Shaping a minibinder for a DUF3885 protein

A tryptophan, with its broad, flat ring, sits on a strand of our target, a DUF3885 domain-containing protein from Gordonia malaquae. Around it lie tyrosines and loops rich in acidic residues. The binder is a helical design of 63 residues. Every structure and binding verdict here comes from computation rather than experiment.

Target: MHANDVERFGRMWTEQWGDQRPVGYLLRSGQHEHWIRFHSLPDSRGIAKSDADMQELLSRHRTLLASLSKGVEFVWVLTVAWSDTPRAVQRTKKLRRAFPTADHWTSVPDSEGESWTHVYVARVRIDSPSVDALLRLVAADGAGDVILTADDLEWLYHPYYAGGDVILRDRVQRDLLANDYAEWLPQGGAGHL

Starting binder: SKFITSFLKRLILQLQGVMDDEEKQKAIEVAKKLAEELDKDKENISPEEIRKRYRKKLVEEFD

Predicted complex (target, then binder):
Amino acid sequence: MHANDVERFGRMWTEQWGDQRPVGYLLRSGQHEHWIRFHSLPDSRGIAKSDADMQELLSRHRTLLASLSKGVEFVWVLTVAWSDTPRAVQRTKKLRRAFPTADHWTSVPDSEGESWTHVYVARVRIDSPSVDALLRLVAADGAGDVILTADDLEWLYHPYYAGGDVILRDRVQRDLLANDYAEWLPQGGAGHL
Amino acid sequence: SKFITSFLKRLILQLQGVMDDEEKQKAIEVAKKLAEELDKDKENISPEEIRKRYRKKLVEEFD
């Protein structure tokens, strides 16, 4: 991916998601109406205790991505590096091995200015082996703040160790997804609040 | 350090919606303990290593 693609992605992001910060853990705070959370383990457990739990984590990530990407040929993939300064730093070796293609897009401070998230973007085919390698790394908690989105940015998907957050363009689409995977919702609702 | 504390706070925020109240309290206590350990070592520890140690401690706490 080239510098012109990064600039184009940035404009698309602003058009579609406004001032939403492109950092995985921040998606919950910005899009409550169209946001939904799925758990990675049954019975609302937050911690994997076995190899079987780890396979369930990965299976749920794969399933959600496959459902969201039906009819999609390309996705944008956001991966990050963290540091204590505003100057971007290289992503870790483990992340670069799993998902090598990416260009720096933007860097986001936390509310106190004490830590920075440096966001890298790539456009890849949904069937690229790197997409699945990234999901395996996420399931192993080897990558954080990962976001995948459709080529037209219609949806945002943030997979992480204990769950997966999805933001959709409208409430109808959010409710349809919640119904399809109701068993994975947090106890007591549709995975929001 | 301020970076370590700030970074651990964001890890807790990620988890708060997927844990019940008891698990959440344990996760907060683990984070506080880890921050103290890392400050004592005075190491220049990477964010990736912080994440690895935090996850390991969470797994041990919930066994």

Each step edits the baseline, the best binder so far, and is compared with it.

Is F3V with V59T an improvement or a regression? Prediction: a large regression. On the binder's first helix, Phe3 lies against the target's Ser83, Asp84 and Ser115; the smaller valine meets Trp82 and Asp84 instead. On the third helix, Thr59 only grazes the target's Ile47, while binder Arg51 loses its Trp82 contact and a hydrogen bond to Asp141. Either edit could be responsible.

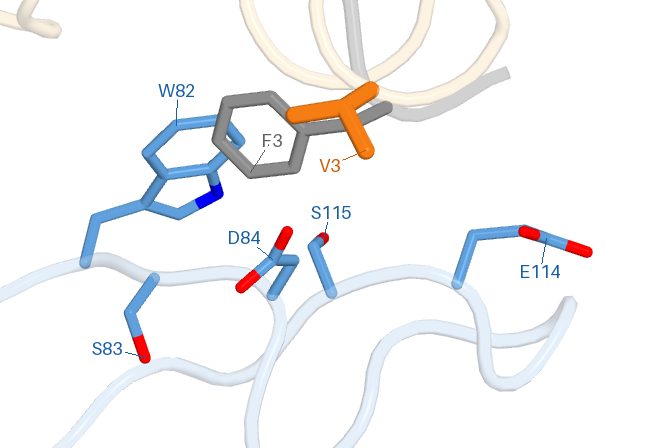
F3V near target Trp82, Ser83 and Asp84, with the old side chain gray, the new one orange and target residues blue. In every panel, a dashed line is a polar contact in that particular model; the text goes by what most predictions agree on, which may be fewer bonds.

Do Q14L, R51E and R55D make a better binder? Prediction: no, a far worse one, with no reliable docking. Binder Gln14 had hydrogen-bonded to the target's His158, and both arginines had formed salt bridges with its Asp141. Two acids facing that aspartate plausibly repel it.

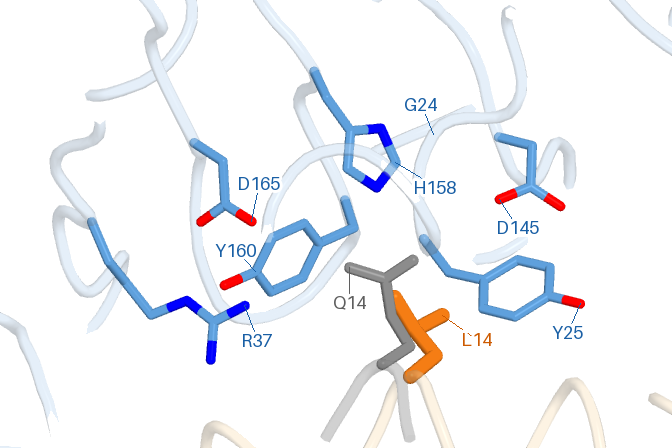
Q14L near target Tyr25, His158 and Tyr160.

Does P47D gain or lose affinity? Prediction: it loses a great deal. Binder position 47, on the third helix, still touches the target's Trp82, but binder Arg51 again loses that ring and its bond to Asp141's backbone. Proline probably suits an aromatic face better than a charged group does.

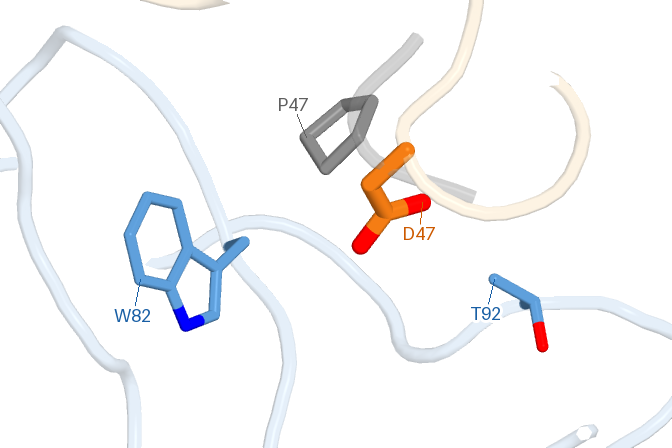
P47D near target Trp82 and Thr92.

Would you keep Q14F, Q16E and R51E? Prediction: drop them; binding suffers badly. No dependable pose emerges. The binder gives up glutamines that met the target's His158 and Arg28, and again swaps the partner of target Asp141 for a like charge.

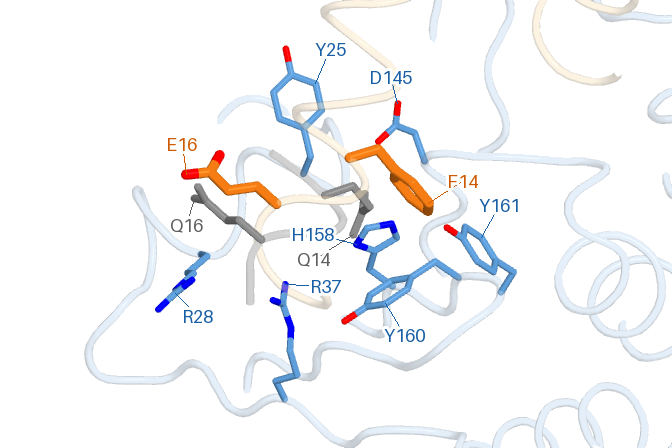
Q14F and Q16E near target Tyr25, Arg28 and His158.

Is R55H an upgrade? Prediction: yes, and it becomes the baseline. Binder Arg55 had a salt bridge to the target's Asp141 and a hydrogen bond to Ala140's backbone. Histidine trades these for a hydrogen bond to Asp141 and stays against Tyr161, while binder Val18 gains contact with target Tyr160. A compact polar ring may simply fit better.

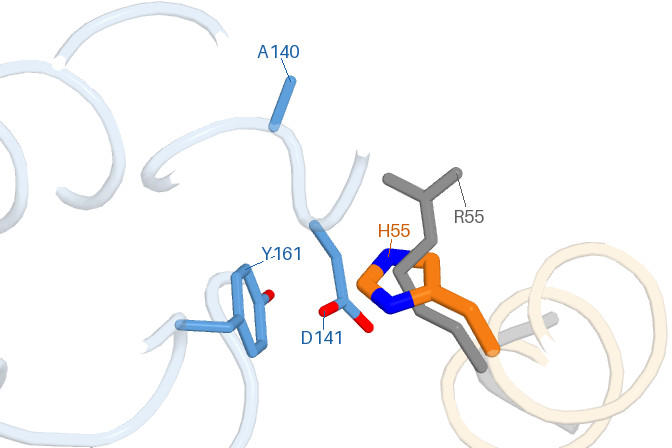
R55H near target Ala140, Asp141 and Tyr161.

Is R10N with F62W an improvement or a regression? Prediction: a regression. On the binder's first helix, Arg10 reaches the target's Thr117 and Asp145; the shorter asparagine engages only Tyr25. Near the binder's end, Trp62 rests on target Ile47 and Lys49 without Phe62's backbone hydrogen bond. The two effects cannot be separated.

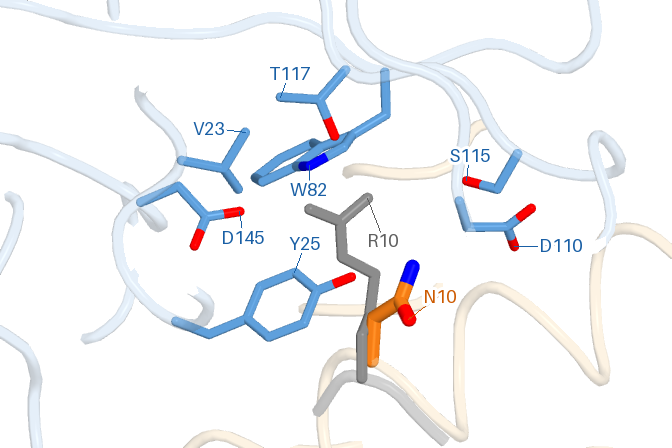
R10N near target Tyr25, Thr117 and Asp145.

Do E23D and R51E make a better binder? Prediction: no, a much worse one. Shortening Glu23 on the binder's second helix removes a hydrogen bond to the target's Gly46 backbone. Glu51 puts negative charge beside target Asp141 where a salt bridge was, probably the greater cost.

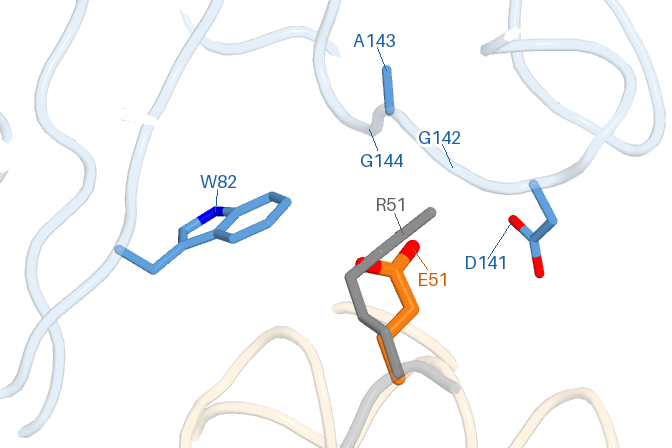
R51E near target Trp82 and Asp141.

Does Q14K gain or lose affinity? Prediction: it loses affinity. Binder Gln14 touches the target's Tyr25 and Tyr160 and hydrogen-bonds to His158. Lysine keeps only Tyr160 and finds no salt bridge, perhaps because binder Arg10 already claims the nearby target Asp145.

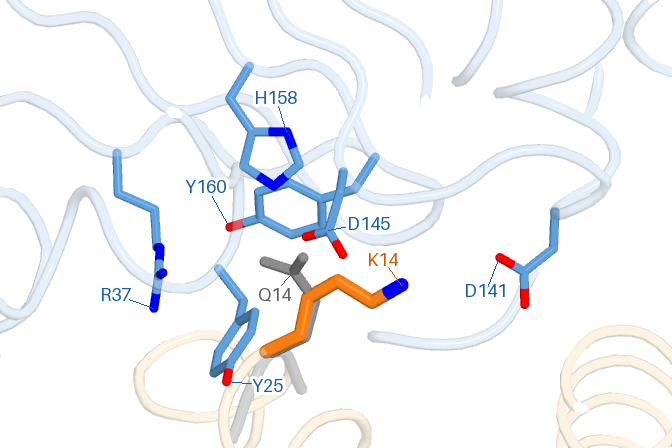
Q14K near target Tyr25, Asp145, His158 and Tyr160.

Would you keep H55W? Prediction: drop it; binding falls sharply. The binder's tryptophan still meets the target's Tyr161 but loses Asp141 entirely. The larger ring seems unable to place a hydrogen-bond donor where histidine or arginine can.

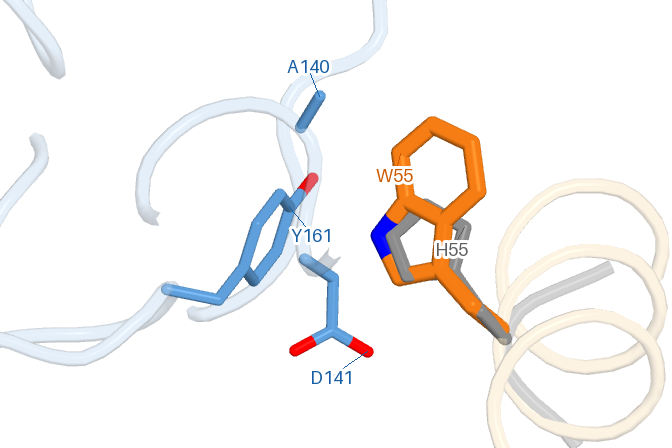
H55W near target Asp141 and Tyr161.

Is R10Q with M19F an upgrade? Prediction: yes, and both edits join the baseline. Binder Gln10 releases the target's Asp145 and Thr117, keeps Tyr25 and hydrogen-bonds to Ser115. In the binder's loop, Phe19 covers target Gly46 and Ile47 as methionine did, and binder Val59 gains contact with Ile47. Better hydrophobic packing may outweigh the lost salt bridge, though neither edit is tested alone.

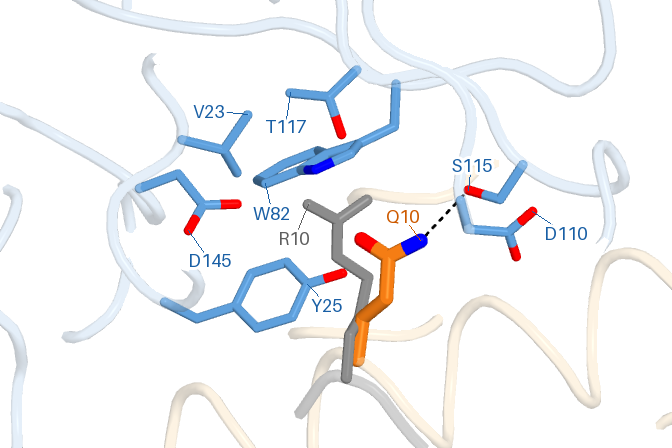
R10Q near target Tyr25, Ser115 and Asp145.

Is F62L an improvement or a regression? Prediction: neither; it performs on par, and Phe62 stays. The binder's leucine loses a backbone hydrogen bond to the target's Lys49 but still leans on Ile47, suggesting that an aromatic ring is optional here.

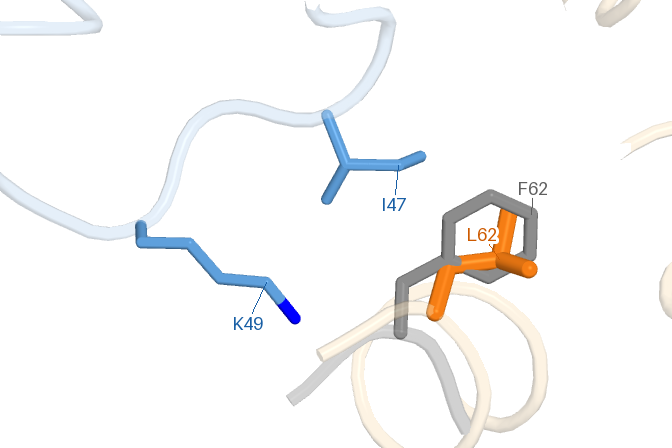
F62L near target Ile47 and Lys49.

Do F3Y, L15D and E48R make a better binder? Prediction: no, a far weaker one. Binder Tyr3 keeps phenylalanine's partners, position 15 remains marginal, and Arg48 loosens from the target's Thr92. These small contact changes do not explain so large a drop.

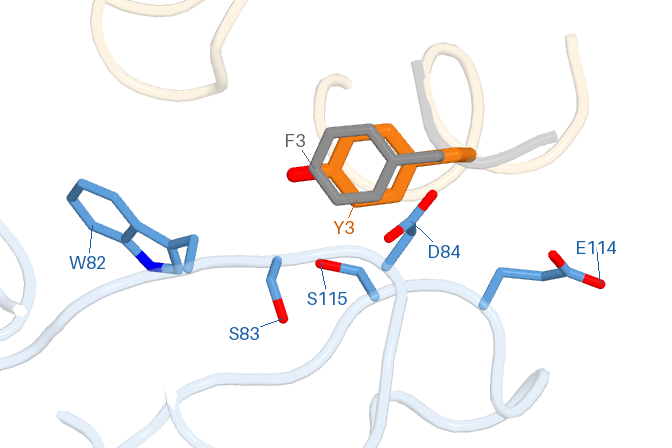
F3Y near target Ser83, Asp84 and Ser115.

Do F7I, F19N and F62W gain or lose affinity? Prediction: they lose heavily. Binder Ile7 still touches the target's Trp82, but binder Arg51 no longer does. Polar Asn19 abandons target Ile47, and Trp62 loses the backbone bond to Lys49. Thinner hydrophobic coverage is a likely cause.

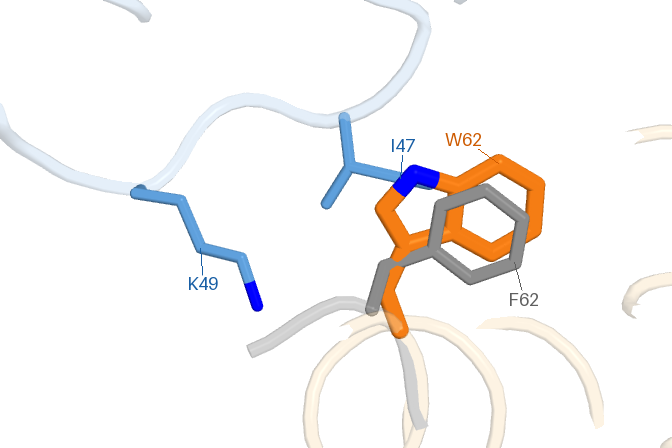
F62W near target Ile47 and Lys49.

Would you keep E23S, R51D and V59L? Prediction: drop them; binding is far worse. The binder docks differently, with Asp51 against the target's Tyr25 instead of Trp82 and Asp141. Leu59 moves from target Ile47 to Gly46, and Ser23 has no lasting partner. Charge reversal at 51 may drive the move.

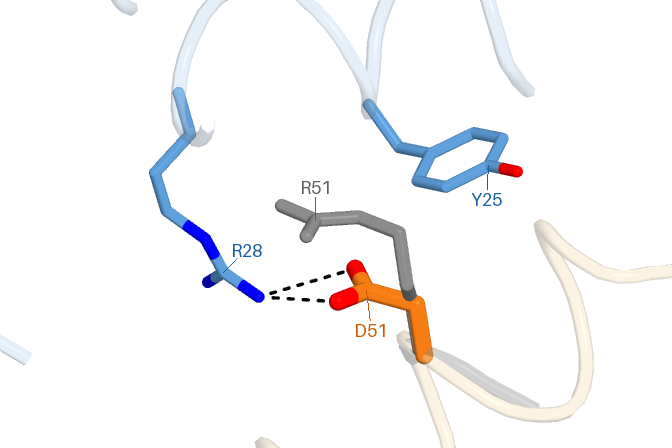
R51D near target Tyr25 and Arg28, with the old binder overlaid on the new pose.

Are K2R, F19L and H55Y an upgrade? Prediction: no, a steep downgrade. Binder Arg2 gains a salt bridge to the target's Glu114, but Leu19 leaves Gly46 and Ile47, and Tyr55 only brushes Asp141. Both of the binder's backbone bonds to target Lys49 also vanish. One new charge pair apparently cannot cover those losses.

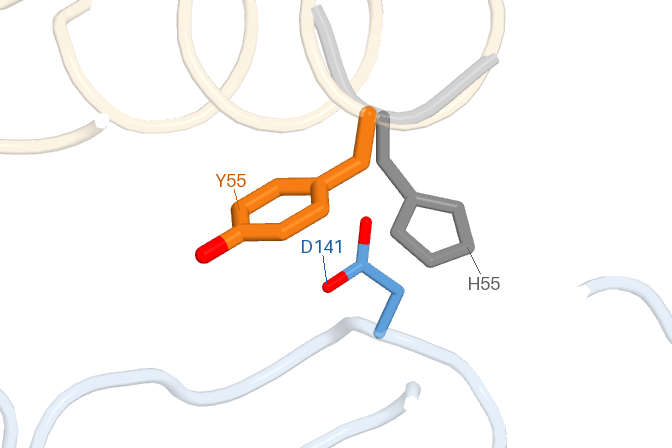
H55Y near target Asp141, with the old binder overlaid on the new pose.

Is S6K with R51I an improvement or a regression? Prediction: a major regression. Binder Lys6 exchanges serine's hydrogen bond to the target's Asp110 for a salt bridge to Glu112. The pose shifts, leaving Ile51 on target Tyr25, away from Trp82 and Asp141. This hints that avoiding negative charge at 51 is not enough.

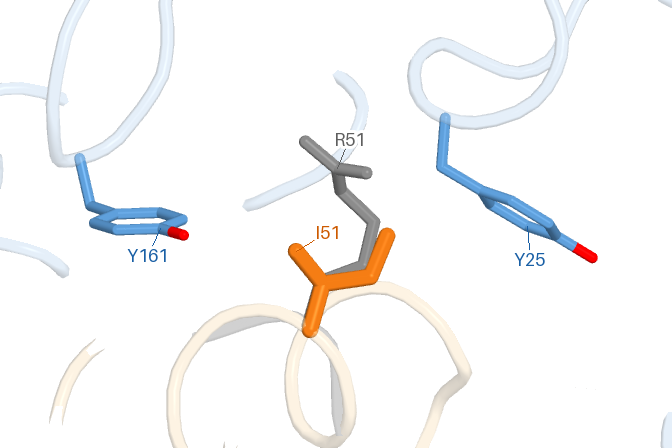
R51I near target Tyr25 and Tyr161, with the old binder overlaid on the new pose.

Do Q14K, Q16E and E23R make a better binder? Prediction: yes, and all three enter the baseline. Binder Lys14 keeps the target's Tyr25 and now forms a salt bridge with Asp145. Glu16, where glutamine had no stable partner, makes a backbone hydrogen bond with target Arg37, and Arg23 settles against Arg45. Q14K alone hurt earlier; removing binder Arg10 may have freed Asp145 for it, though its companion edits could also explain the gain.

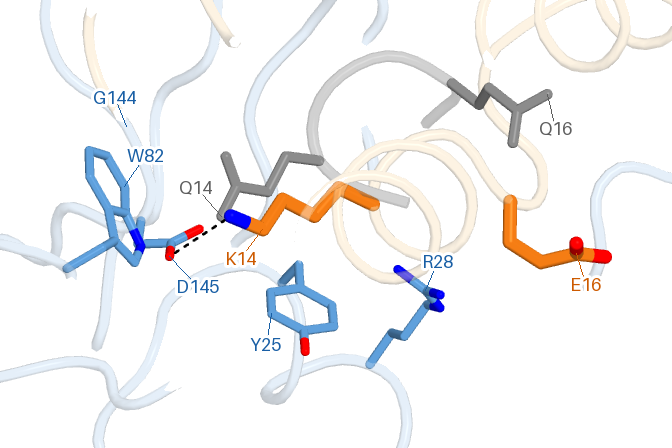
Q14K and Q16E near target Tyr25, Arg28 and Asp145.

Do K2E, G17D and V18E gain or lose affinity? Prediction: they lose a lot, and no credible pose remains. Binder Lys2 had touched the target's Glu114, Val18 had rested on Tyr160, and Gly17 had skimmed Arg37 and His39. Three new acids could bring repulsion while costing the loop a hydrophobic contact and glycine's flexibility.

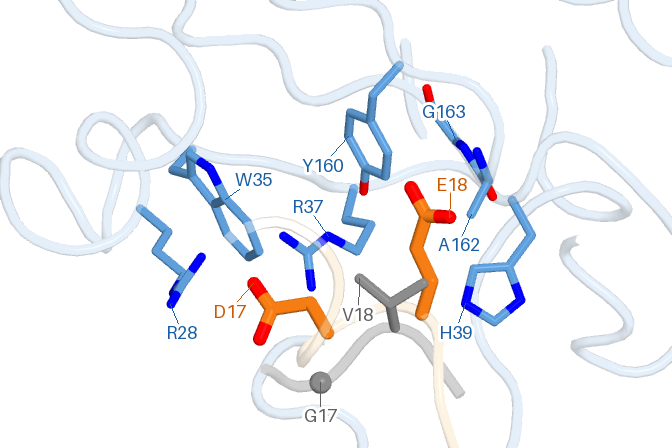
V18E and G17D near target Arg37, His39 and Tyr160, with the variant overlaid on the earlier pose.

The best design carries R10Q, Q14K, Q16E, M19F, E23R and R55H. It is predicted to bind far better than the start, with a confidently modelled interface.

Final binder: SKFITSFLKQLILKLEGVFDDERKQKAIEVAKKLAEELDKDKENISPEEIRKRYHKKLVEEFD

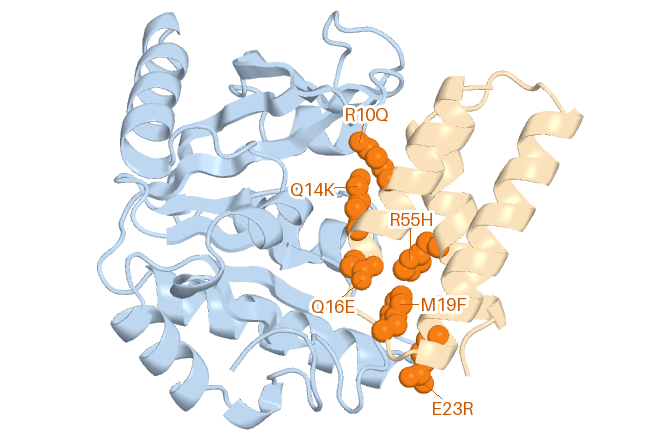
The final complex, with the target pale blue, the binder pale orange and the changed side chains as orange spheres.

So what does this target want? The predictions favor arginine at binder position 51, spanning the target's Trp82 and Asp141, although it was only ever replaced alongside other edits. At 55 they favor histidine, a compact hydrogen-bond donor to the same aspartate. Binder Pro47 and Phe7 supply nonpolar cover for target Trp82, with Phe3 on neighboring residues. The target's Ile47 is best served by hydrophobic partners: binder Phe19, Val59, and phenylalanine or leucine at 62. Target Asp145 appears to want one positive partner, binder Lys14 when position 10 is glutamine.

The predictions argue against acids at binder positions 47 and 51, bulkier rings at 55 and, more tentatively, smaller residues at 19 or added acids at 2, 17 and 18. New salt bridges to the target's Glu112 or Glu114 are not expected to rescue a design that lets go of Asp141.